Student: What surface does the binder cover? The target is a ubiquinol-cytochrome c chaperone domain-containing protein from Sphingomonadales.

Target sequence: MLKWLQRRNAGTDGEARAAELYDEIVAVARRPDWYVEGGVPDSIDGRFDMVVLSLSLLLFRLEQDAEDARARALSSLLVERFAADMDGSFREIGIGDMVIGKHMGRAMQALGGRLGSYREALAADADPALLGAALARNVMRVEDAAPDWLTARVREEWARCTARPLSEILG

Starting minibinder: MRMYSWNLEVAFERFDERRKESLRAARTALGVLFLEVGKAMPNLPKEKQEKLKKIMDDYVANPNDPEKTARDLKRVLSS

Predicted complex (target, then binder):
């Protein structure tokens, strides 16, 4: 059996599953109720912010199984697909090759902090106000009161993610 | 060594694979490296934090060489 055939099949299986999960992440982010009832701007920025949030939830679910190498690999593949999606979006709006590197680098540096805020807010012992504050700041782009409807719906989605056994996520 | 980030070692391995595909793939994989370095940053000595931030900022200012950037990040993290 040829090495390149084995590598291609293994990579195809993992990449195919990451693609399926990424489609789920995007589908969750595209649900209209985030924008209609949740107050998230129905704009390029608001849609991007919801993809980041939806991605974050699955990434945090995978962190619960960080000792499993397959969970770590899948987590890396999902972030790669997100980054590739960002690159394509920049190109579609006309950002050139020299400028894309600047935008990508700056954005990915900033996302580390955002993920940290969401992780802290979703911890079991977290101050219950933290999630609403993070959502107001990062997806509603305001500084005032916590968005009760949005916060409750995100907690519901997080509960759905935590209920998924790793075997189902891996496929 | 996996002391700096949950996925940092995997991200470097993926960069090494993706850079062989295209410059575009290398840039995308470098973005993943930037995220993982940022997640690891608070747990590093301040000297390393400063060096890593400068490497990333220099790339952002002149994004011409993702391979050199990845090498420089790895050197600091492994030192």
């Amino acid at each position: 059996m040829l090495k390149w055939l084995q590598r291609r099949n293994a990579g195809t299986d993992g990449e195919a599953r990451a693609a399926e999960l990424y489609d789920e992440i995007v589908a969750v982010a595209r649900r209209p109720d985030w924008y209609v009832e949740g107050g998230v701007p129905d704009s390029i920025d608001g849609r991007f912010d919801m993809v980041v949030l939806s991605l974050s939830l699955l990434l945090f679910r995978l962190e619960q199984d960080a000792e499993d190498a397959r969970a770590r690999a899948l987590s890396s593949l999902l972030v790669e697909r997100f980054a590739a999606d960002m690159d394509g979006s920049f190109r579609e709006i006309g950002i050139g090759d020299m400028v894309i590197g600047k935008h990508m680098g700056r954005a990915m540096q900033a996302l580390g902090g955002r993920l940290g805020s969401y992780r802290e807010a979703l911890a079991a012992d977290a101050d219950p106000a933290l999630l609403g504050a993070a959502l107001a700041r990062n997806v509603m782009r305001v500084e005032d009161a916590a968005p009760d409807w949005l916060t409750a719906r995100v907690r519901e989605e997080w509960a759905r993610c935590t209920a998924r056994p790793l075997s189902e996520i891996l496929g | 060594m996996r002391m700096y980030s949950w996925n940092l070692e995997v991200a470097f391995e993926r960069f090494d694979e993706r850079r062989k595909e295209s410059l575009r793939a290398a840039r995308t994989a470098l973005g993943v490296l930037f995220l993982e370095v940022g997640k690891a940053m608070p747990n590093l000595p301040k000297e390393k934090q400063e060096k890593l931030k400068k490497i990333m900022d220099d790339y952002v200012a002149n994004p011409n060489d993702p391979e050199k950037t990845a090498r420089d990040l790895k050197r600091v993290l492994s030192s």

Tutor: It covers a mostly helical face, where the target's V79, A83, G105 and M108 lie among charged residues such as E63, E80, D87 and R119. Every structure and outcome here is a model's prediction, plausible but not confirmed by measurement.

Student: The first trial changes the binder's F to Q at position 34. What happens?

Tutor: Computed binding goes down sharply. F34, in the binder's second helix, lies against the target's G105, M108 and Q109, whereas glutamine only grazes G105, and the binder shifts. Glycine leaves the target's backbone exposed, which probably suits a flat ring better than a polar amide.

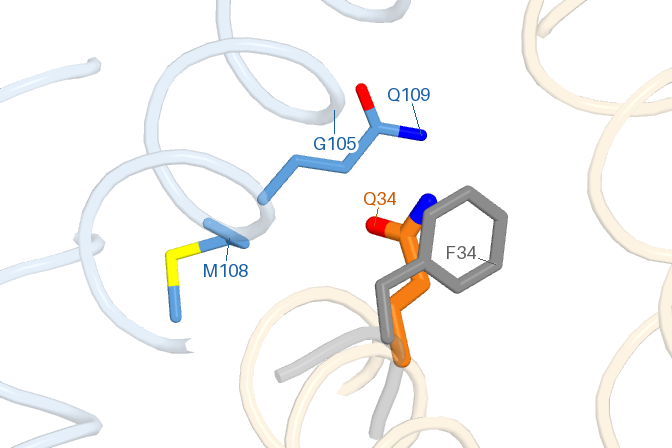
F to Q at position 34 beside the target's G105, M108 and Q109, with the old side chain gray, the new orange and target residues blue. Here and below, any dashes link polar atoms that lie close in one sampled model; the discussion ignores those that don't recur across predictions.

Student: What about N to I at position 7, with V to I at position 60?

Tutor: The pair ranks higher and becomes the reference. In the first helix, position 7 trades a hydrogen bond to the target's S75 for packing against E63 and A66. In the third, position 60 still meets G105 and R106. Extra nonpolar contact may help, but neither replacement can take the credit alone.

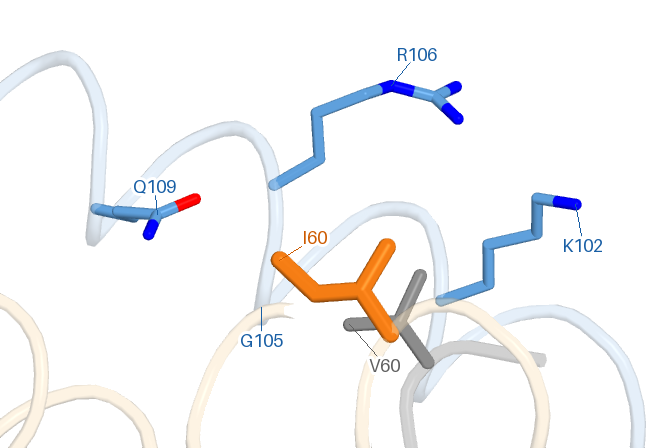
V to I at position 60, with the target's K102, G105, R106 and Q109.

Student: And R to K at position 14, plus G to L at position 38?

Tutor: That design ranks far lower. Lysine preserves the salt bridge to the target's E80. G38 only brushes the target's G112 and G113, while leucine presses on Q109, and the binder's W6 and I7 lose contacts. Leucine may nudge the helices apart, though this trial cannot separate the replacements.

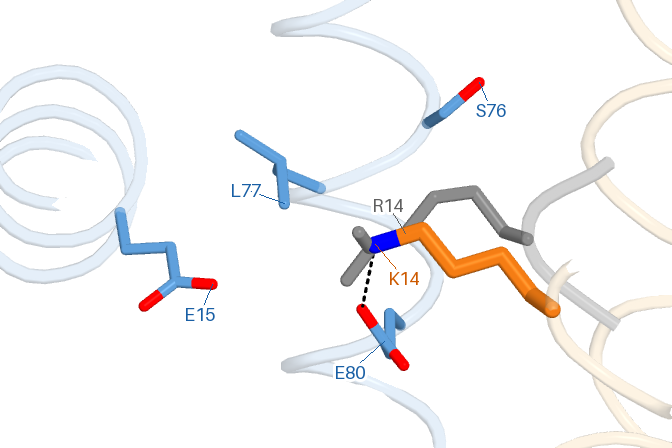
R to K at position 14, with the target's S76, L77 and E80.

Student: Suppose we take W to I at position 6 and I to Q at position 60.

Tutor: Computed binding drops steeply. Tryptophan spans the target's A66, E67 and R72, but the smaller isoleucine reaches only R72. Q60 adds contact with K102 and a hydrogen bond to Q109, while the binder's D57 loses its own bond to Q109. Reduced nonpolar surface at either position could be responsible.

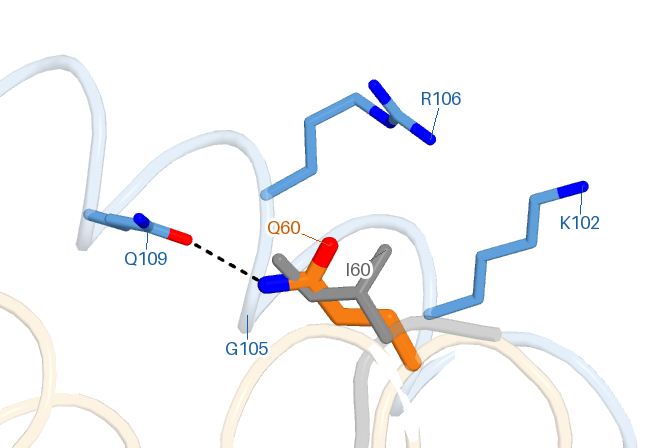
I to Q at position 60, with the target's K102, G105, R106 and Q109.

Student: How does T to I at position 28 fare?

Tutor: Computed binding goes up, and this replacement is carried into the reference. Threonine, in the second helix, rests on the target's A83 alone; isoleucine also reaches A84 and D87. Exchanging a hydroxyl for more hydrocarbon plausibly covers the two small alanines better.

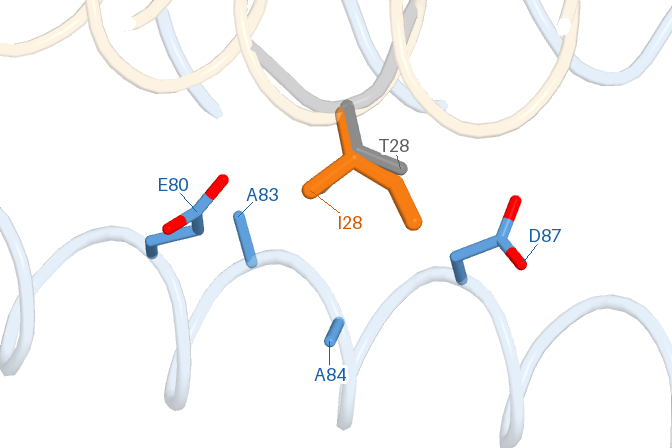
T to I at position 28, with the target's A83, A84 and D87.

Student: What does G to Q at position 38 do?

Tutor: It ranks much lower. Where glycine sits lightly against the target's G112 and G113, glutamine contacts Q109 and hydrogen-bonds to the backbone of M108. Yet the binder's I7, V10 and R18 each lose a contact. Together with the leucine trial, this suggests there is little room here for a large side chain, polar or not.

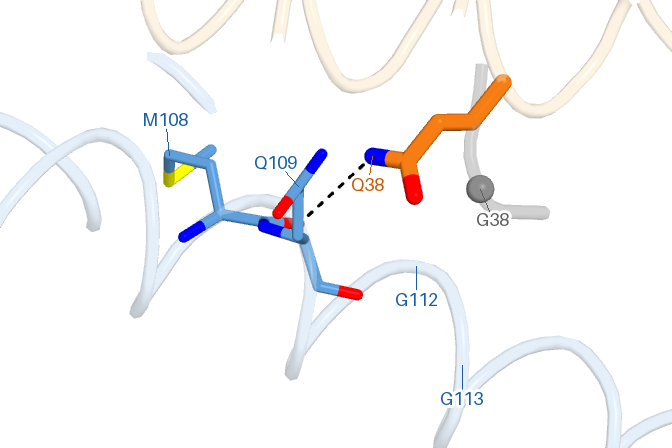
G to Q at position 38, with the target's M108, Q109, G112 and G113.

Student: And L to A at position 35?

Tutor: The ranking hardly moves, so the reference stays. Leucine, in the second helix, nestles against the target's V79 and M108, whereas alanine meets L111. Shrinking a hydrophobic side chain at an interface is often costly, and the contacts do not clearly explain this tolerance.

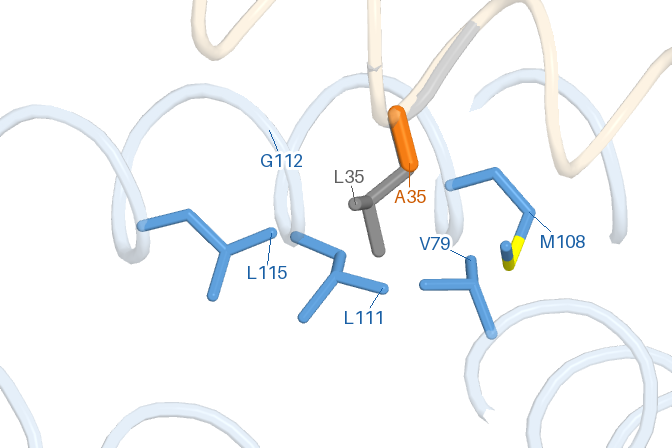
L to A at position 35, with the target's V79, M108 and L111.

Student: What comes of V to F at position 10?

Tutor: Computed binding holds about steady, and valine remains. It touches the target's R72 from the first helix, and phenylalanine adds A73 and S76. The ring evidently fits, but wider contact need not improve a prediction.

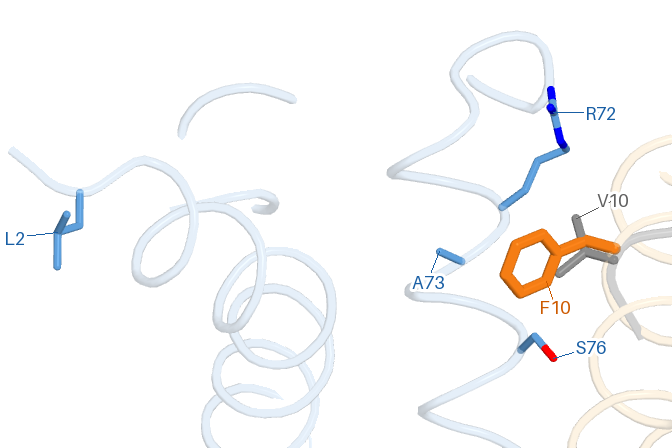
V to F at position 10, with the target's R72, A73 and S76.

Student: What about A to P at position 11?

Tutor: This ranks far below the reference. Both residues merely skim the target's S76, but the binder's I7, R18 and R24 lose packing. Proline cannot donate a backbone hydrogen bond, so it probably distorts the first helix and displaces other side chains.

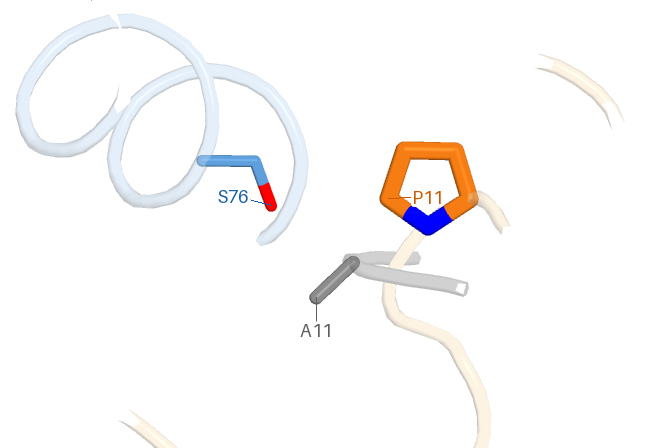
A to P at position 11, with the target's S76.

Student: And D to N at position 57?

Tutor: It ranks about level and is not kept. Either residue hydrogen-bonds from the third helix to the target's Q109. That partner is neutral, which may be why the negative charge is dispensable.

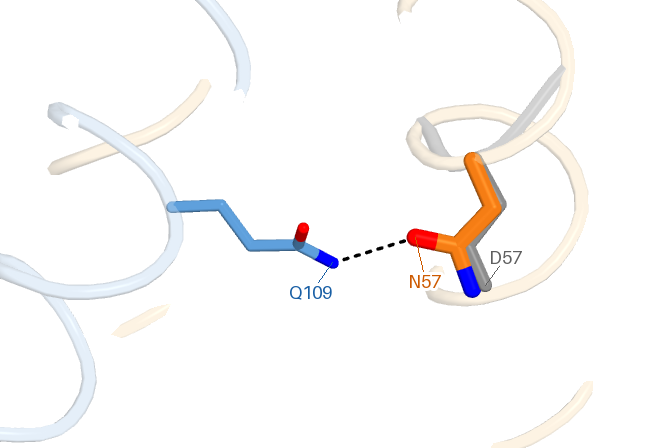
D to N at position 57, with the target's Q109.

Student: How about V to I at position 10, combined with I to Y at position 28?

Tutor: Down goes computed binding, by a wide margin. Position 10 still contacts the target's R72, but tyrosine loses isoleucine's close fit against A83, A84 and D87. Since position 10 tolerates even phenylalanine, tyrosine is the likelier cause, perhaps too bulky to settle there, although it is not tested alone.

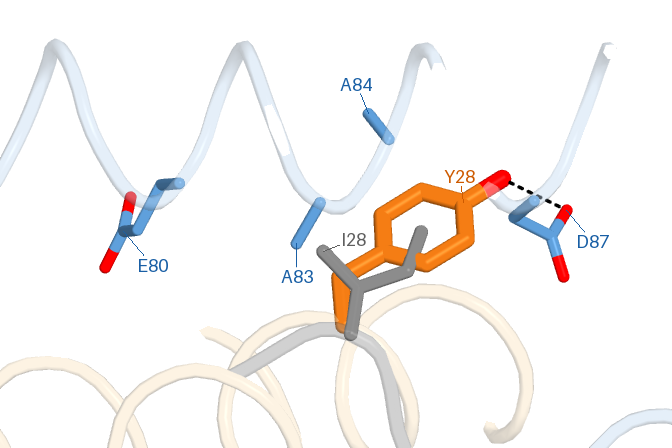
I to Y at position 28, with the target's A83, A84 and D87.

Student: What follows from K to Q at position 39?

Tutor: The design ranks lower. K39, in the second helix, forms a salt bridge with the target's E63 and lies along G112 and L115, though near the like charge of R119. Glutamine retains that packing and hydrogen-bonds to R119, but the bridge goes. The binder's I7 and F34 also lose contacts, so the cause is uncertain.

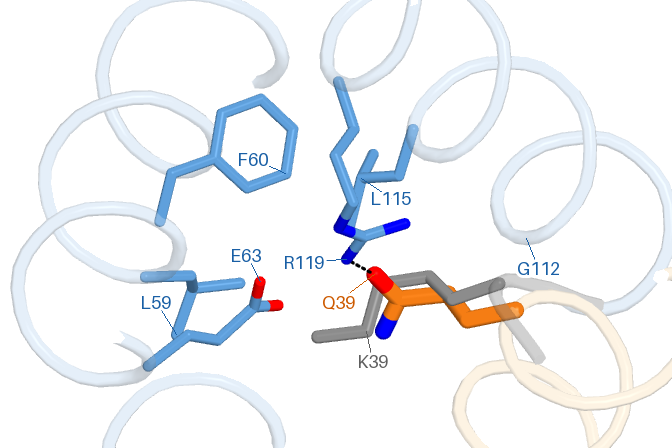
K to Q at position 39, with the target's E63, G112, L115 and R119.

Student: And E to V at position 17?

Tutor: Computed binding is essentially unchanged, so the reference stands. Neither residue makes lasting contact with the target, which probably explains the indifference.

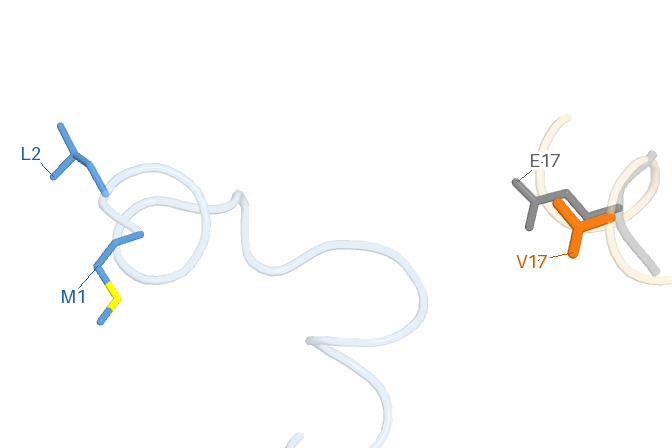
E to V at position 17, with the target's M1 and L2.

Student: What of M to Y at position 3, alongside K to A at position 39?

Tutor: They rank roughly even with the reference and are not adopted. Tyrosine, in the first helix, settles on the target's A66, which methionine only grazes. Alanine retains just the G112 contact, giving up both the salt bridge and the like charge beside R119. Tyrosine may offset a loss, or alanine may be harmless, so the missing bridge cannot be assumed to explain glutamine's result.

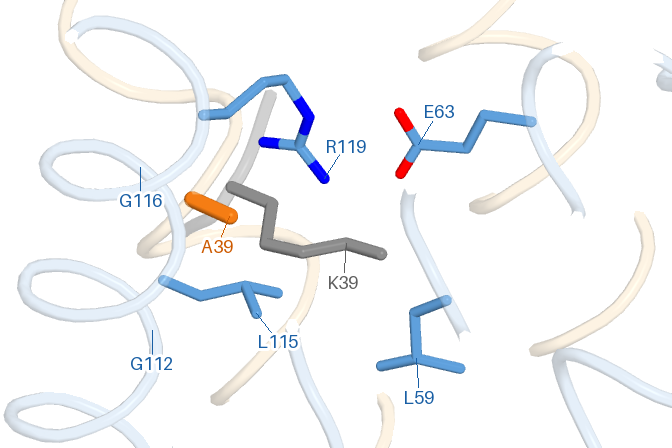
K to A at position 39, with the target's E63, G112, L115 and R119.

Student: And F to M at position 34, with K to D at position 53?

Tutor: Computed binding falls heavily. Methionine touches the target's G105 but loses phenylalanine's contacts with M108 and Q109. Position 53, in the third helix, scarcely reaches Q109 with either residue. Losing the ring would fit the first trial, though the charge reversal may contribute.

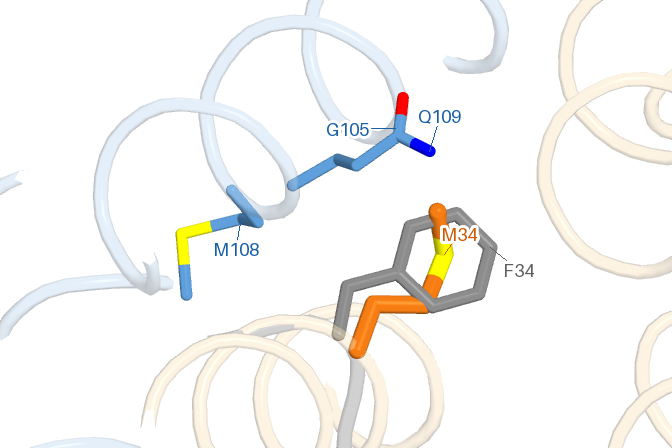
F to M at position 34, with the target's G105, M108 and Q109.

Student: Which design is best overall?

Tutor: The one combining N to I at position 7, T to I at position 28 and V to I at position 60. It ranks far higher than the start, with a confidently predicted interface.

Final sequence: MRMYSWILEVAFERFDERRKESLRAARIALGVLFLEVGKAMPNLPKEKQEKLKKIMDDYIANPNDPEKTARDLKRVLSS

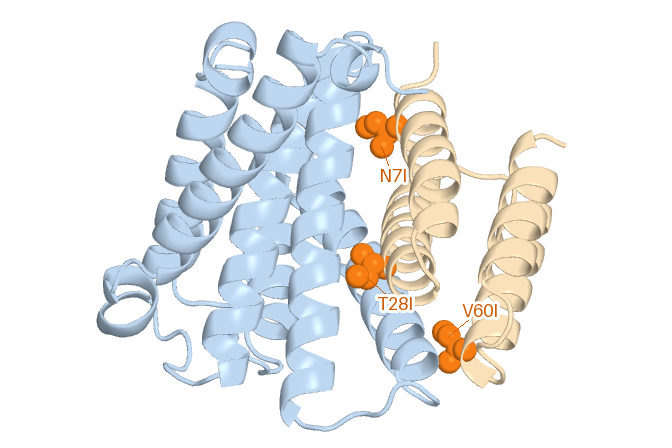
The final complex, with the target pale blue, the binder pale orange and side chains that differ from the start as orange spheres.

Student: So what does this target want from a binder?

Tutor: The predictions favor phenylalanine at binder position 34, over the target's G105, M108 and Q109, and isoleucine at 28, over A83 and A84. They also support I7 with I60, and W6, though these are only tested in pairs. The binder's R14, R18 and R24 supply modelled salt bridges to the target's E80 and D87, whose individual worth is untested. Positions 10, 17, 35 and 57 tolerate the replacements tried.

The models favor keeping glycine at 38, and avoiding proline at 11, glutamine at 34 or 39, and probably a bulky ring at 28. An added hydrogen bond or contact seems to count for little if it unsettles the fit elsewhere.